Client: The target is a bacterial spore germination immunoglobulin-like domain-containing protein from unclassified candidate division NC10: MRRRDRCLWLVVMLALVGASCEYRAPDLPKLPAGIQVDGPPHLRVAVVNPSKRPLAPNELPPLTRAGSRWDYSVQFTDTGGVGVQFREVQATVRSLTGITGARTIPLPSRVEPQGTTPIGIDATLSTSNPETPGNLTGVQELVFLGQDDSGRPVRVFVRVPLE

The starting design is a 90-residue minibinder: MTLQEKFEKALEEKFNEKGSPGEKIYKKVMKVLKTEEKRKKFVQNFYEAFLNYMELYEIEDEEKAMEQFLYQVLGELDQGDEYDFLKDIL

Predicted complex (target, then binder):
């Protein structure tokens, strides 16, 4: 979009006619819909049993006034007949205010050949100003790390909207 | 111009809009942040929040993202909202 499409020229013309009503606020963006997955094609990934609740007062980090907690399972299904042993997940939360909650969670979990395994995941966001609409929405970014039964490293990236 | 220079110019343009949320935030910044170093930190944090905004919403059009981000954030700040990326500066 050209710089003139910011309506500088049109604003001048419209001001001469009293046309402040011609300015339009930009549409606000929405989080990308759905889950994004990048990993081996024989490992199918779904998010199941999502729930959201407010944080209790004793769950709030210092100097915050409100928060939300999401709980869900990342369900892995092997379709390739090669099992996977996960050892950890690297989890971060990205919100309008930045990246928070970065942690590496030991997570020894087994996906049997042609089996299905759910892995429980949680995320939280908190804020000192819950009246600001963007402070309690975001995404969780997960990197599951492990090894398959053939000894090859396995990495699965999952991005989950937190709305 | 670098992306940061484009962002800072766009922010300055919003600060210069008379009667706007941007002008009101500018006046607050100048009252509260008395040193050049604090003012530079404010602008740097604002720019970093803008970069994060593009990542969060997966926006590729930088000019569109600047307009969306500045409209949303300056308007919310003017209404008395607080963003965590500014709390240690303001």
């Amino acid at each position: 979009m050209r710089r003139r499409d910011r309506c500088l020229w049109l604003v001048v013309m419209l001001a001469l006619v009293g046309a402040s009503c011609e300015y339009r606020a930009p549409d606000l963006p929405k989080l990308p819909a759905g889950i994004q997955v990048d990993g081996p094609p024989h490992l199918r990934v779904a998010v199941v049993n999502p729930s959201k609740r407010p944080l209790a007062p004793n769950e709030l980090p210092p100097l915050t006034r409100a928060g939300s907690r999401w709980d869900y399972s990342v369900q892995f299904t092997d379709t390739g007949g090669v099992g996977v042993q996960f050892r950890e997940v690297q989890a971060t939360v990205r919100s309008l205010t930045g990246i928070t909650g970065a942690r590496t969670i030991p997570l020894p979990s087994r996906v049997e050949p042609q089996g299905t395994t759910p892995i429980g995941i949680d995320a939280t966001l908190s804020t000192s100003n819950p009246e600001t609409p963007g402070n309690l929405t975001g995404v969780q970014e997960l990197v599951f790390l492990g090894q398959d039964d053939s000894g090859r490293p396995v990495r699965v990236f999952v991005r989950v909207p937190l709305e | 111009m670098t992306l940061q220079e484009k962002f800072e110019k766009a922010l300055e343009e919003k600060f210069n809009e008379k009667g706007s949320p941007g002008e009101k935030i500018y006046k607050k910044v100048m009252k509260v942040l008395k040193t050049e170093e604090k003012r530079k930190k404010f602008v740097q944090n604002f720019y970093e929040a803008f970069l994060n905004y593009m990542e969060l919403y997966e926006i590729e059009d930088e000019e569109k993202a600047m307009e969306q981000f500045l409209y949303q954030v300056l308007g919310e700040l003017d209404q008395g909202d607080e963003y965590d990326f500014l709390k240690d500066i303001l």

Where do they meet?

Consultant: The binder's third and fourth helices and adjoining loops lie against the target's proline-rich loop around Pro29, its stretch from Arg94 into the Leu96 loop, and strand residues including Arg159. All structures and outcomes here are computed, with no experiment behind them. The best design so far is our template.

Client: The first step puts alanine in place of binder Lys9, which has no steady contact, and aspartate in place of Asn52, which hydrogen-bonds to target Arg94 and the Ser95 and Leu96 backbone. Would swapping the template for this variant improve predicted binding?

Consultant: No, it is a setback, with no reliable docking. Aspartate lacks asparagine's hydrogen-bond donor, which that backbone may need, though either mutation could be responsible.

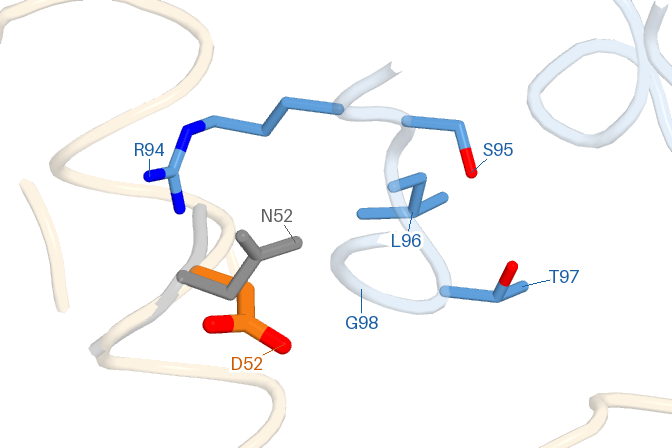
Aspartate in place of Asn52, overlaid on the earlier pose near target Arg94 to Gly98, with the old side chain gray, the new orange and target residues blue. Dashes in these pictures mark polar contacts in a single prediction; the description keeps to bonds found in a majority of the models.

Client: Next come aspartate in place of Glu58 and leucine in place of Asp61. Only Glu58 has steady contacts, touching target Pro32, hydrogen-bonding to Gln36 and salt-bridging to Arg159. Which ranks higher, variant or template?

Consultant: The template is predicted to bind far more strongly, and the variant's placement is uncertain. Aspartate may be too short to reach those partners, or Leu61 may disturb the binder's loop.

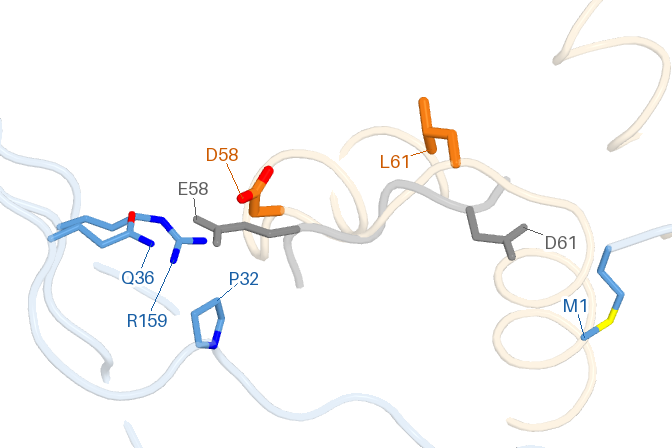
Aspartate in place of Glu58 and leucine in place of Asp61, overlaid on the earlier pose near target Pro32, Gln36 and Arg159.

Client: With glutamine in place of that same Glu58, does predicted binding go down?

Consultant: No, it goes up, and this becomes the template. The salt bridge disappears and the pose shifts, but Gln58 still touches target Pro32 and Arg159 and hydrogen-bonds to Gln36. Reach and polarity seem to matter more than charge.

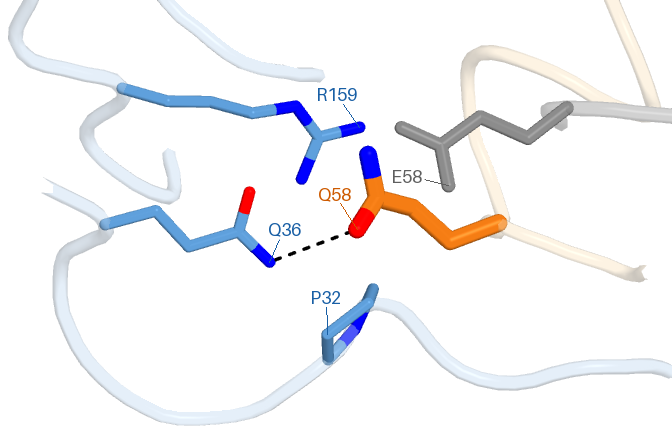
Glutamine in place of Glu58, with target Pro32, Gln36 and Arg159.

Client: Evaluate aspartate in place of Glu12, lysine in place of Leu56 and arginine in place of Glu76. Glu12 has no regular partner, Glu76 touches target Thr132, and Leu56 nestles among target Leu31, Arg94, Ser95, Leu96, Gly138 and Val139. Better, worse or equivalent?

Consultant: A far worse binder by prediction, with no dependable pose. Among the three mutations I suspect Lys56, which would push a positive charge into a largely nonpolar pocket flanked by arginines.

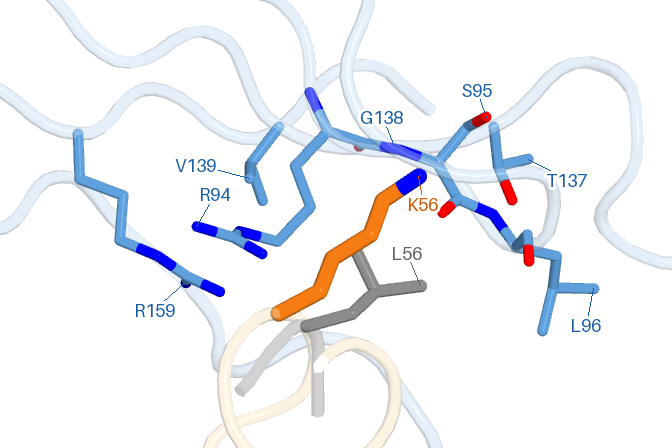
Lysine in place of Leu56, overlaid on the earlier pose near target Arg94, Leu96, Val139 and Arg159.

Client: Now take glutamine in place of Lys14, arginine in place of Glu17 and leucine in place of Glu55. The first two lack steady contacts, while Glu55 rests on target Arg94, close to Glu141. Is that bad news for binding?

Consultant: No, good news: predicted binding rises, and all three enter the template. In a shifted pose, Arg17 hydrogen-bonds to the target's Glu22 backbone and joins binder Ser20 and Pro21 against target Tyr23, which Gln14 grazes. Leu55 keeps the Arg94 contact without a like charge nearby. Both the added contacts and the relieved repulsion could contribute.

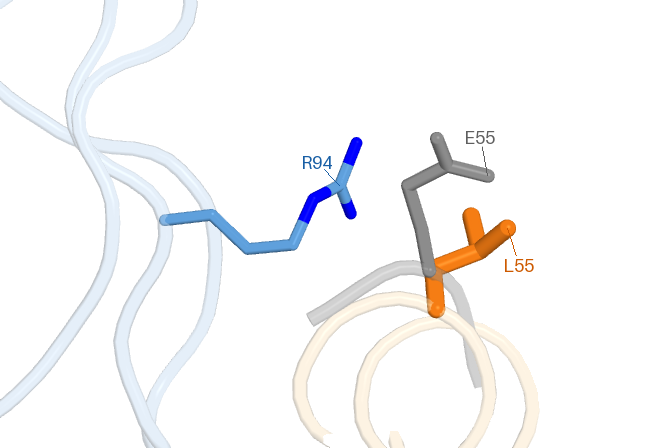
Leucine in place of Glu55, with target Arg94.

Client: Consider tyrosine in place of Arg17, alanine in place of Pro21 and leucine in place of Phe42. The first two meet target Tyr23, while Phe42 has no lasting contact. Is the binder likely to get stickier?

Consultant: No, it is predicted to be less sticky. None of the new residues holds a contact, and binder Ser20 also leaves target Tyr23 as the pose moves. Losing that patch probably explains the decline.

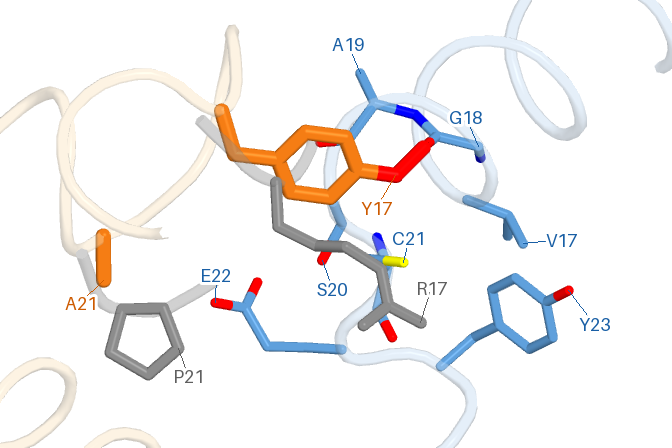
Tyrosine in place of Arg17 and alanine in place of Pro21, near target Cys21, Glu22 and Tyr23.

Client: What about leucine in place of both Tyr57 and Glu67? Tyr57 lies along target Pro29, Lys30 and Leu31, and Glu67 brushes target Tyr23 and Pro26. Would that improve on the template?

Consultant: No, the prediction is a large setback, without a credible pose. Aromatic rings stack well against proline, so losing Tyr57 is the likelier cause, though it isn't isolated.

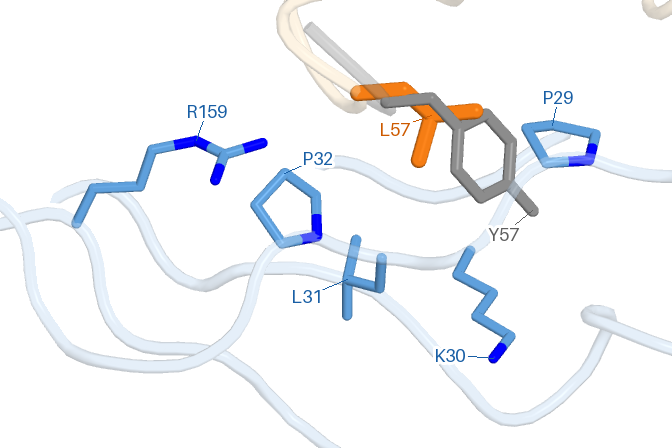
Leucine in place of Tyr57, overlaid on the earlier pose near target Pro29, Lys30 and Leu31.

Client: Rank against the template glutamine in place of Leu11, phenylalanine in place of Met30 and glutamate in place of Gln68. Only Gln68 engages the target, touching Pro26 and Pro29 and hydrogen-bonding to the Asp27 backbone.

Consultant: The template is expected to bind much more strongly, and the variant finds no convincing placement. Glutamate cannot donate that hydrogen bond and brings negative charge toward target Asp27. The other mutations could also upset the binder's fold.

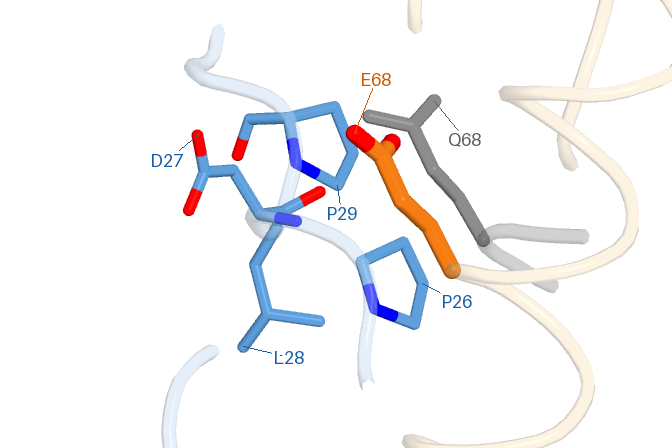
Glutamate in place of Gln68, overlaid on the earlier pose near target Pro26 to Pro29.

Client: Suppose leucine goes in place of Arg17, the partner of target Glu22 and Tyr23, and asparagine in place of Glu76, which touches target Thr132. Does binding drop?

Consultant: No, it stays about level in the prediction, so the template stands. The pose shifts, Leu17 lies against target Cys21 and Tyr23, and Asn76 still meets Thr132. Nonpolar contact may make up for arginine's hydrogen bond.

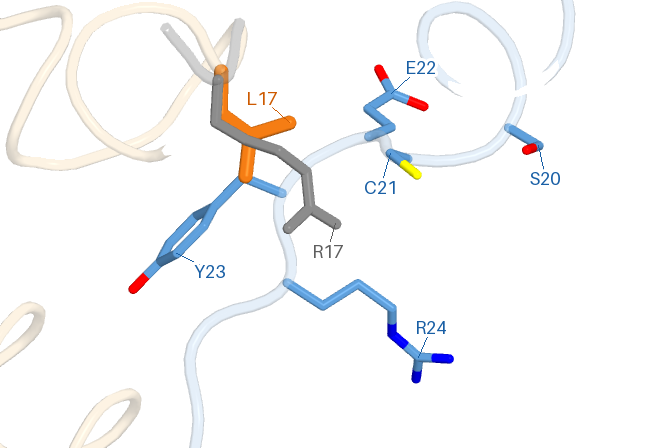
Leucine in place of Arg17, with target Cys21, Glu22 and Tyr23.

Client: Assess tyrosine in place of Lys18, which skims target Cys21, Glu22 and Tyr23, with valine in place of Ile59, which touches target Pro29. Better, worse or equivalent?

Consultant: Far worse as modelled, and the docking is unreliable. Tyrosine may crowd the target's loop, or the shorter valine may lose Pro29, but these modest contacts don't readily explain so large a fall.

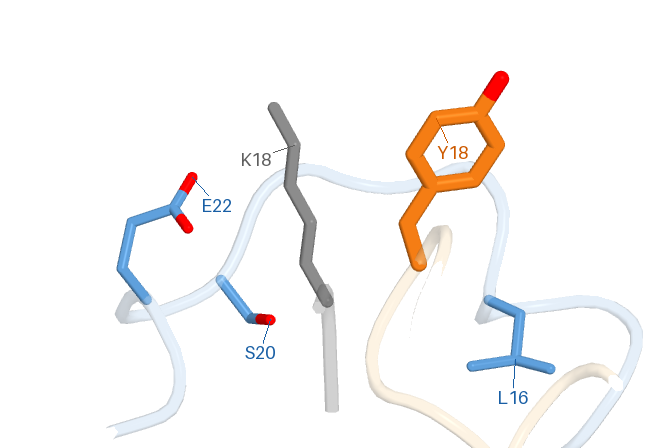
Tyrosine in place of Lys18, overlaid on the earlier pose near target Leu16, Ser20 and Glu22.

Client: Binder Ser20 sits against target Tyr23. Does threonine in place of Ser20 spell trouble?

Consultant: No, the prediction is neutral, and the template keeps serine. Thr20 makes the same contact, so the extra methyl apparently fits without adding much.

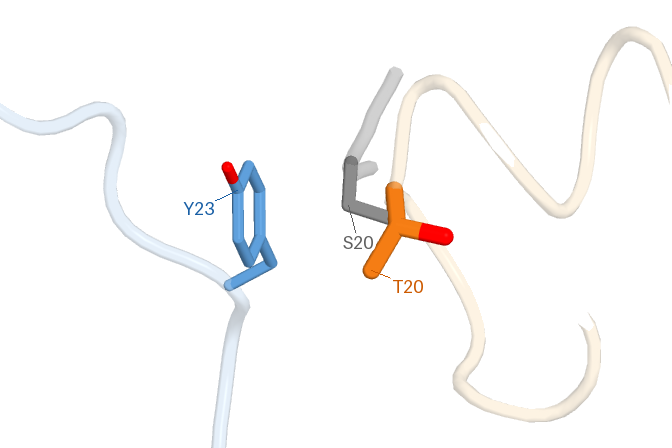
Threonine in place of Ser20, with target Tyr23.

Client: Is isoleucine in place of Phe15, a first-helix residue with no steady target contact, likely to make the binder stickier?

Consultant: No, likely less sticky, by the prediction. Ile15 makes no contact either, but the pose changes. Binder Asp84 gains contacts, while Arg17 and Ser20 let go of target Tyr23. Phenylalanine may support their loop from within.

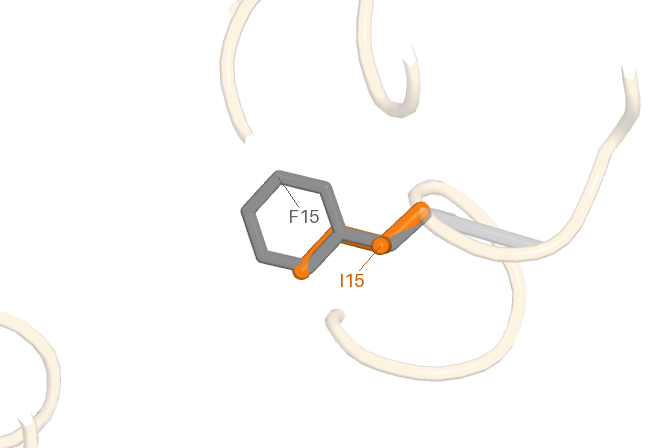
Isoleucine in place of Phe15, with the old binder overlaid on the new pose and no target residue close enough to draw.

Client: Take tryptophan in place of that Phe15, plus arginine in place of Tyr53, which contacts target Pro29 and Leu96. Would the swap be an improvement?

Consultant: No, a major predicted setback, leaving no trustworthy pose. Arginine seems a poor match for two nonpolar partners, although position 15 is also sensitive and may share the blame.

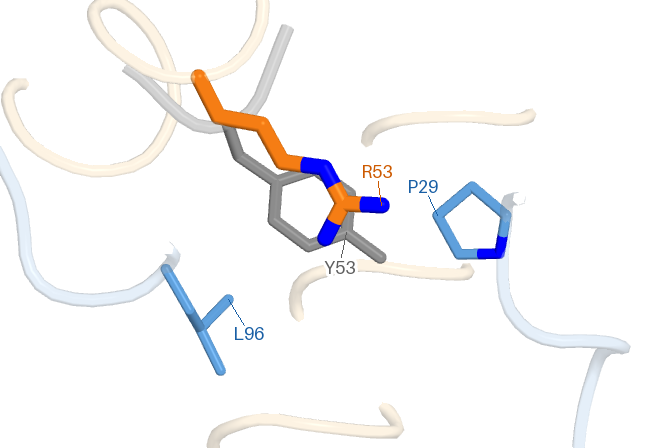
Arginine in place of Tyr53, overlaid on the earlier pose near target Pro29 and Leu96.

Client: Glu82 has no steady contact in the template. How does arginine in place of Glu82 rank against it?

Consultant: They look equivalent in predicted strength, so the template stays. Arg82 only grazes target Asn129, and binder Asp81 gains a hydrogen bond to target Thr132, apparently too little to matter.

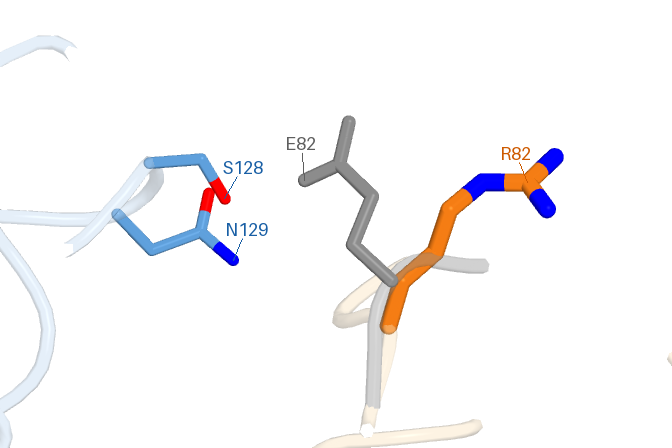
Arginine in place of Glu82, with target Ser128 and Asn129.

Client: And with arginine in place of Glu82 plus tyrosine in place of Asp81, which also lacks a stable partner, does binding fall?

Consultant: No, it is predicted to rise, and both mutations join the template. Tyr81 rests on target Thr132, Arg82's backbone hydrogen-bonds to Asn129, and binder Asp84 engages target Ile99 and Thr127, though binder Asn52 and Glu76 lose some packing. Since arginine alone is neutral, the tyrosine probably supplies the gain, by itself or in partnership.

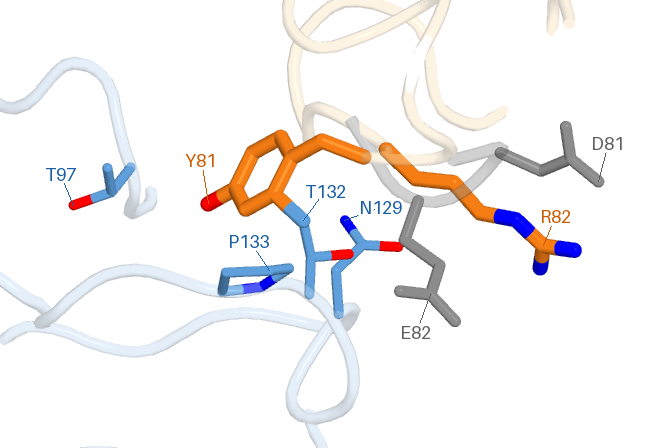
Tyrosine in place of Asp81 and arginine in place of Glu82, with the old binder overlaid on the new pose near target Asn129 and Thr132.

Client: Evaluate glycine in place of Ser20, which touches target Tyr23, and glutamate in place of Leu55, which touches target Arg94.

Consultant: A worse binder, computationally. The pose shifts, Gly20 and binder Pro21 lose target Tyr23, and Glu55 again sits near target Glu141. A floppier loop and renewed repulsion are both plausible causes.

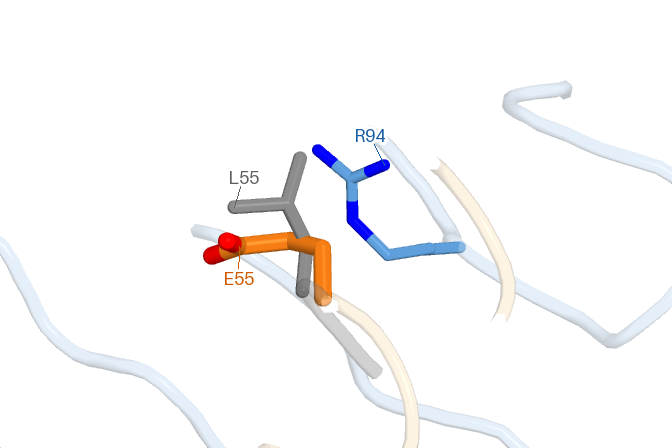
Glutamate in place of Leu55, with target Arg94.

Client: Take valine in place of Ile25, which has no steady contact, and threonine in place of Val73, which just reaches target Leu96. Is that bad news?

Consultant: No, predicted binding rises, and both are carried forward. Val25 still has no partner and Thr73 still only brushes target Leu96, so the contacts don't explain the gain.

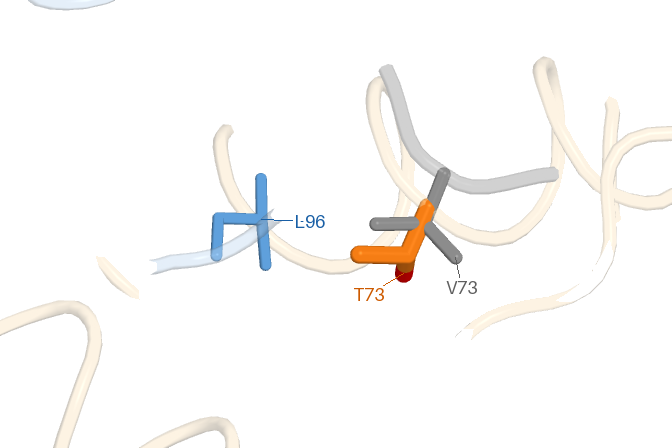
Threonine in place of Val73, with target Leu96.

Client: Which design is best overall?

Consultant: That latest template, predicted to bind far better than the start, with a confidently modelled interface: MTLQEKFEKALEEQFNRKGSPGEKVYKKVMKVLKTEEKRKKFVQNFYEAFLNYMLLYQIEDEEKAMEQFLYQTLGELDQGYRYDFLKDIL

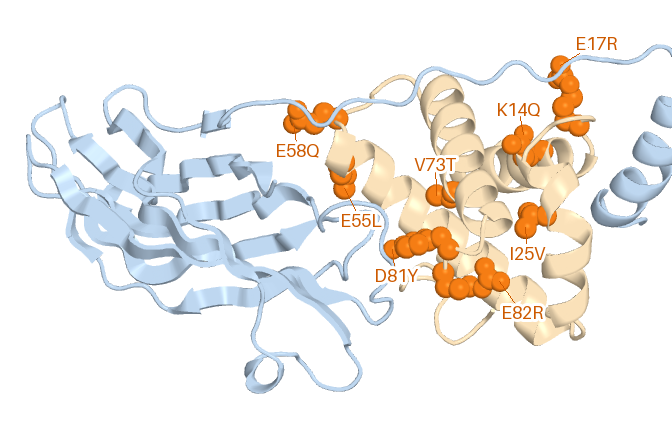
The whole final complex, with the target pale blue, the binder pale orange and side chains that differ from the start as orange spheres.

Client: So what does this target want from a binder?

Consultant: The predictions favor a nonpolar center, with aromatic Tyr53 and Tyr57 against target Pro29, and Leu56 in the pocket by target Leu31 and Val139. Around it they favor neutral amides: Asn52 at target Arg94 and Ser95, Gln58 at Gln36, and Gln68 at the Asp27 backbone. At the edges, they favor arginine or leucine at binder position 17, serine or threonine at 20, and Pro21, all against target Tyr23, along with Tyr81 at target Thr132 and an uncharged Leu55 on target Arg94.

They argue against positive charges at binder positions 53 and 56, acids at 52, 55 and 68, a short side chain at 58, and replacing Phe15. Most of this rests on combined mutations, so the clearest single-position preferences are glutamine at 58 and phenylalanine at 15.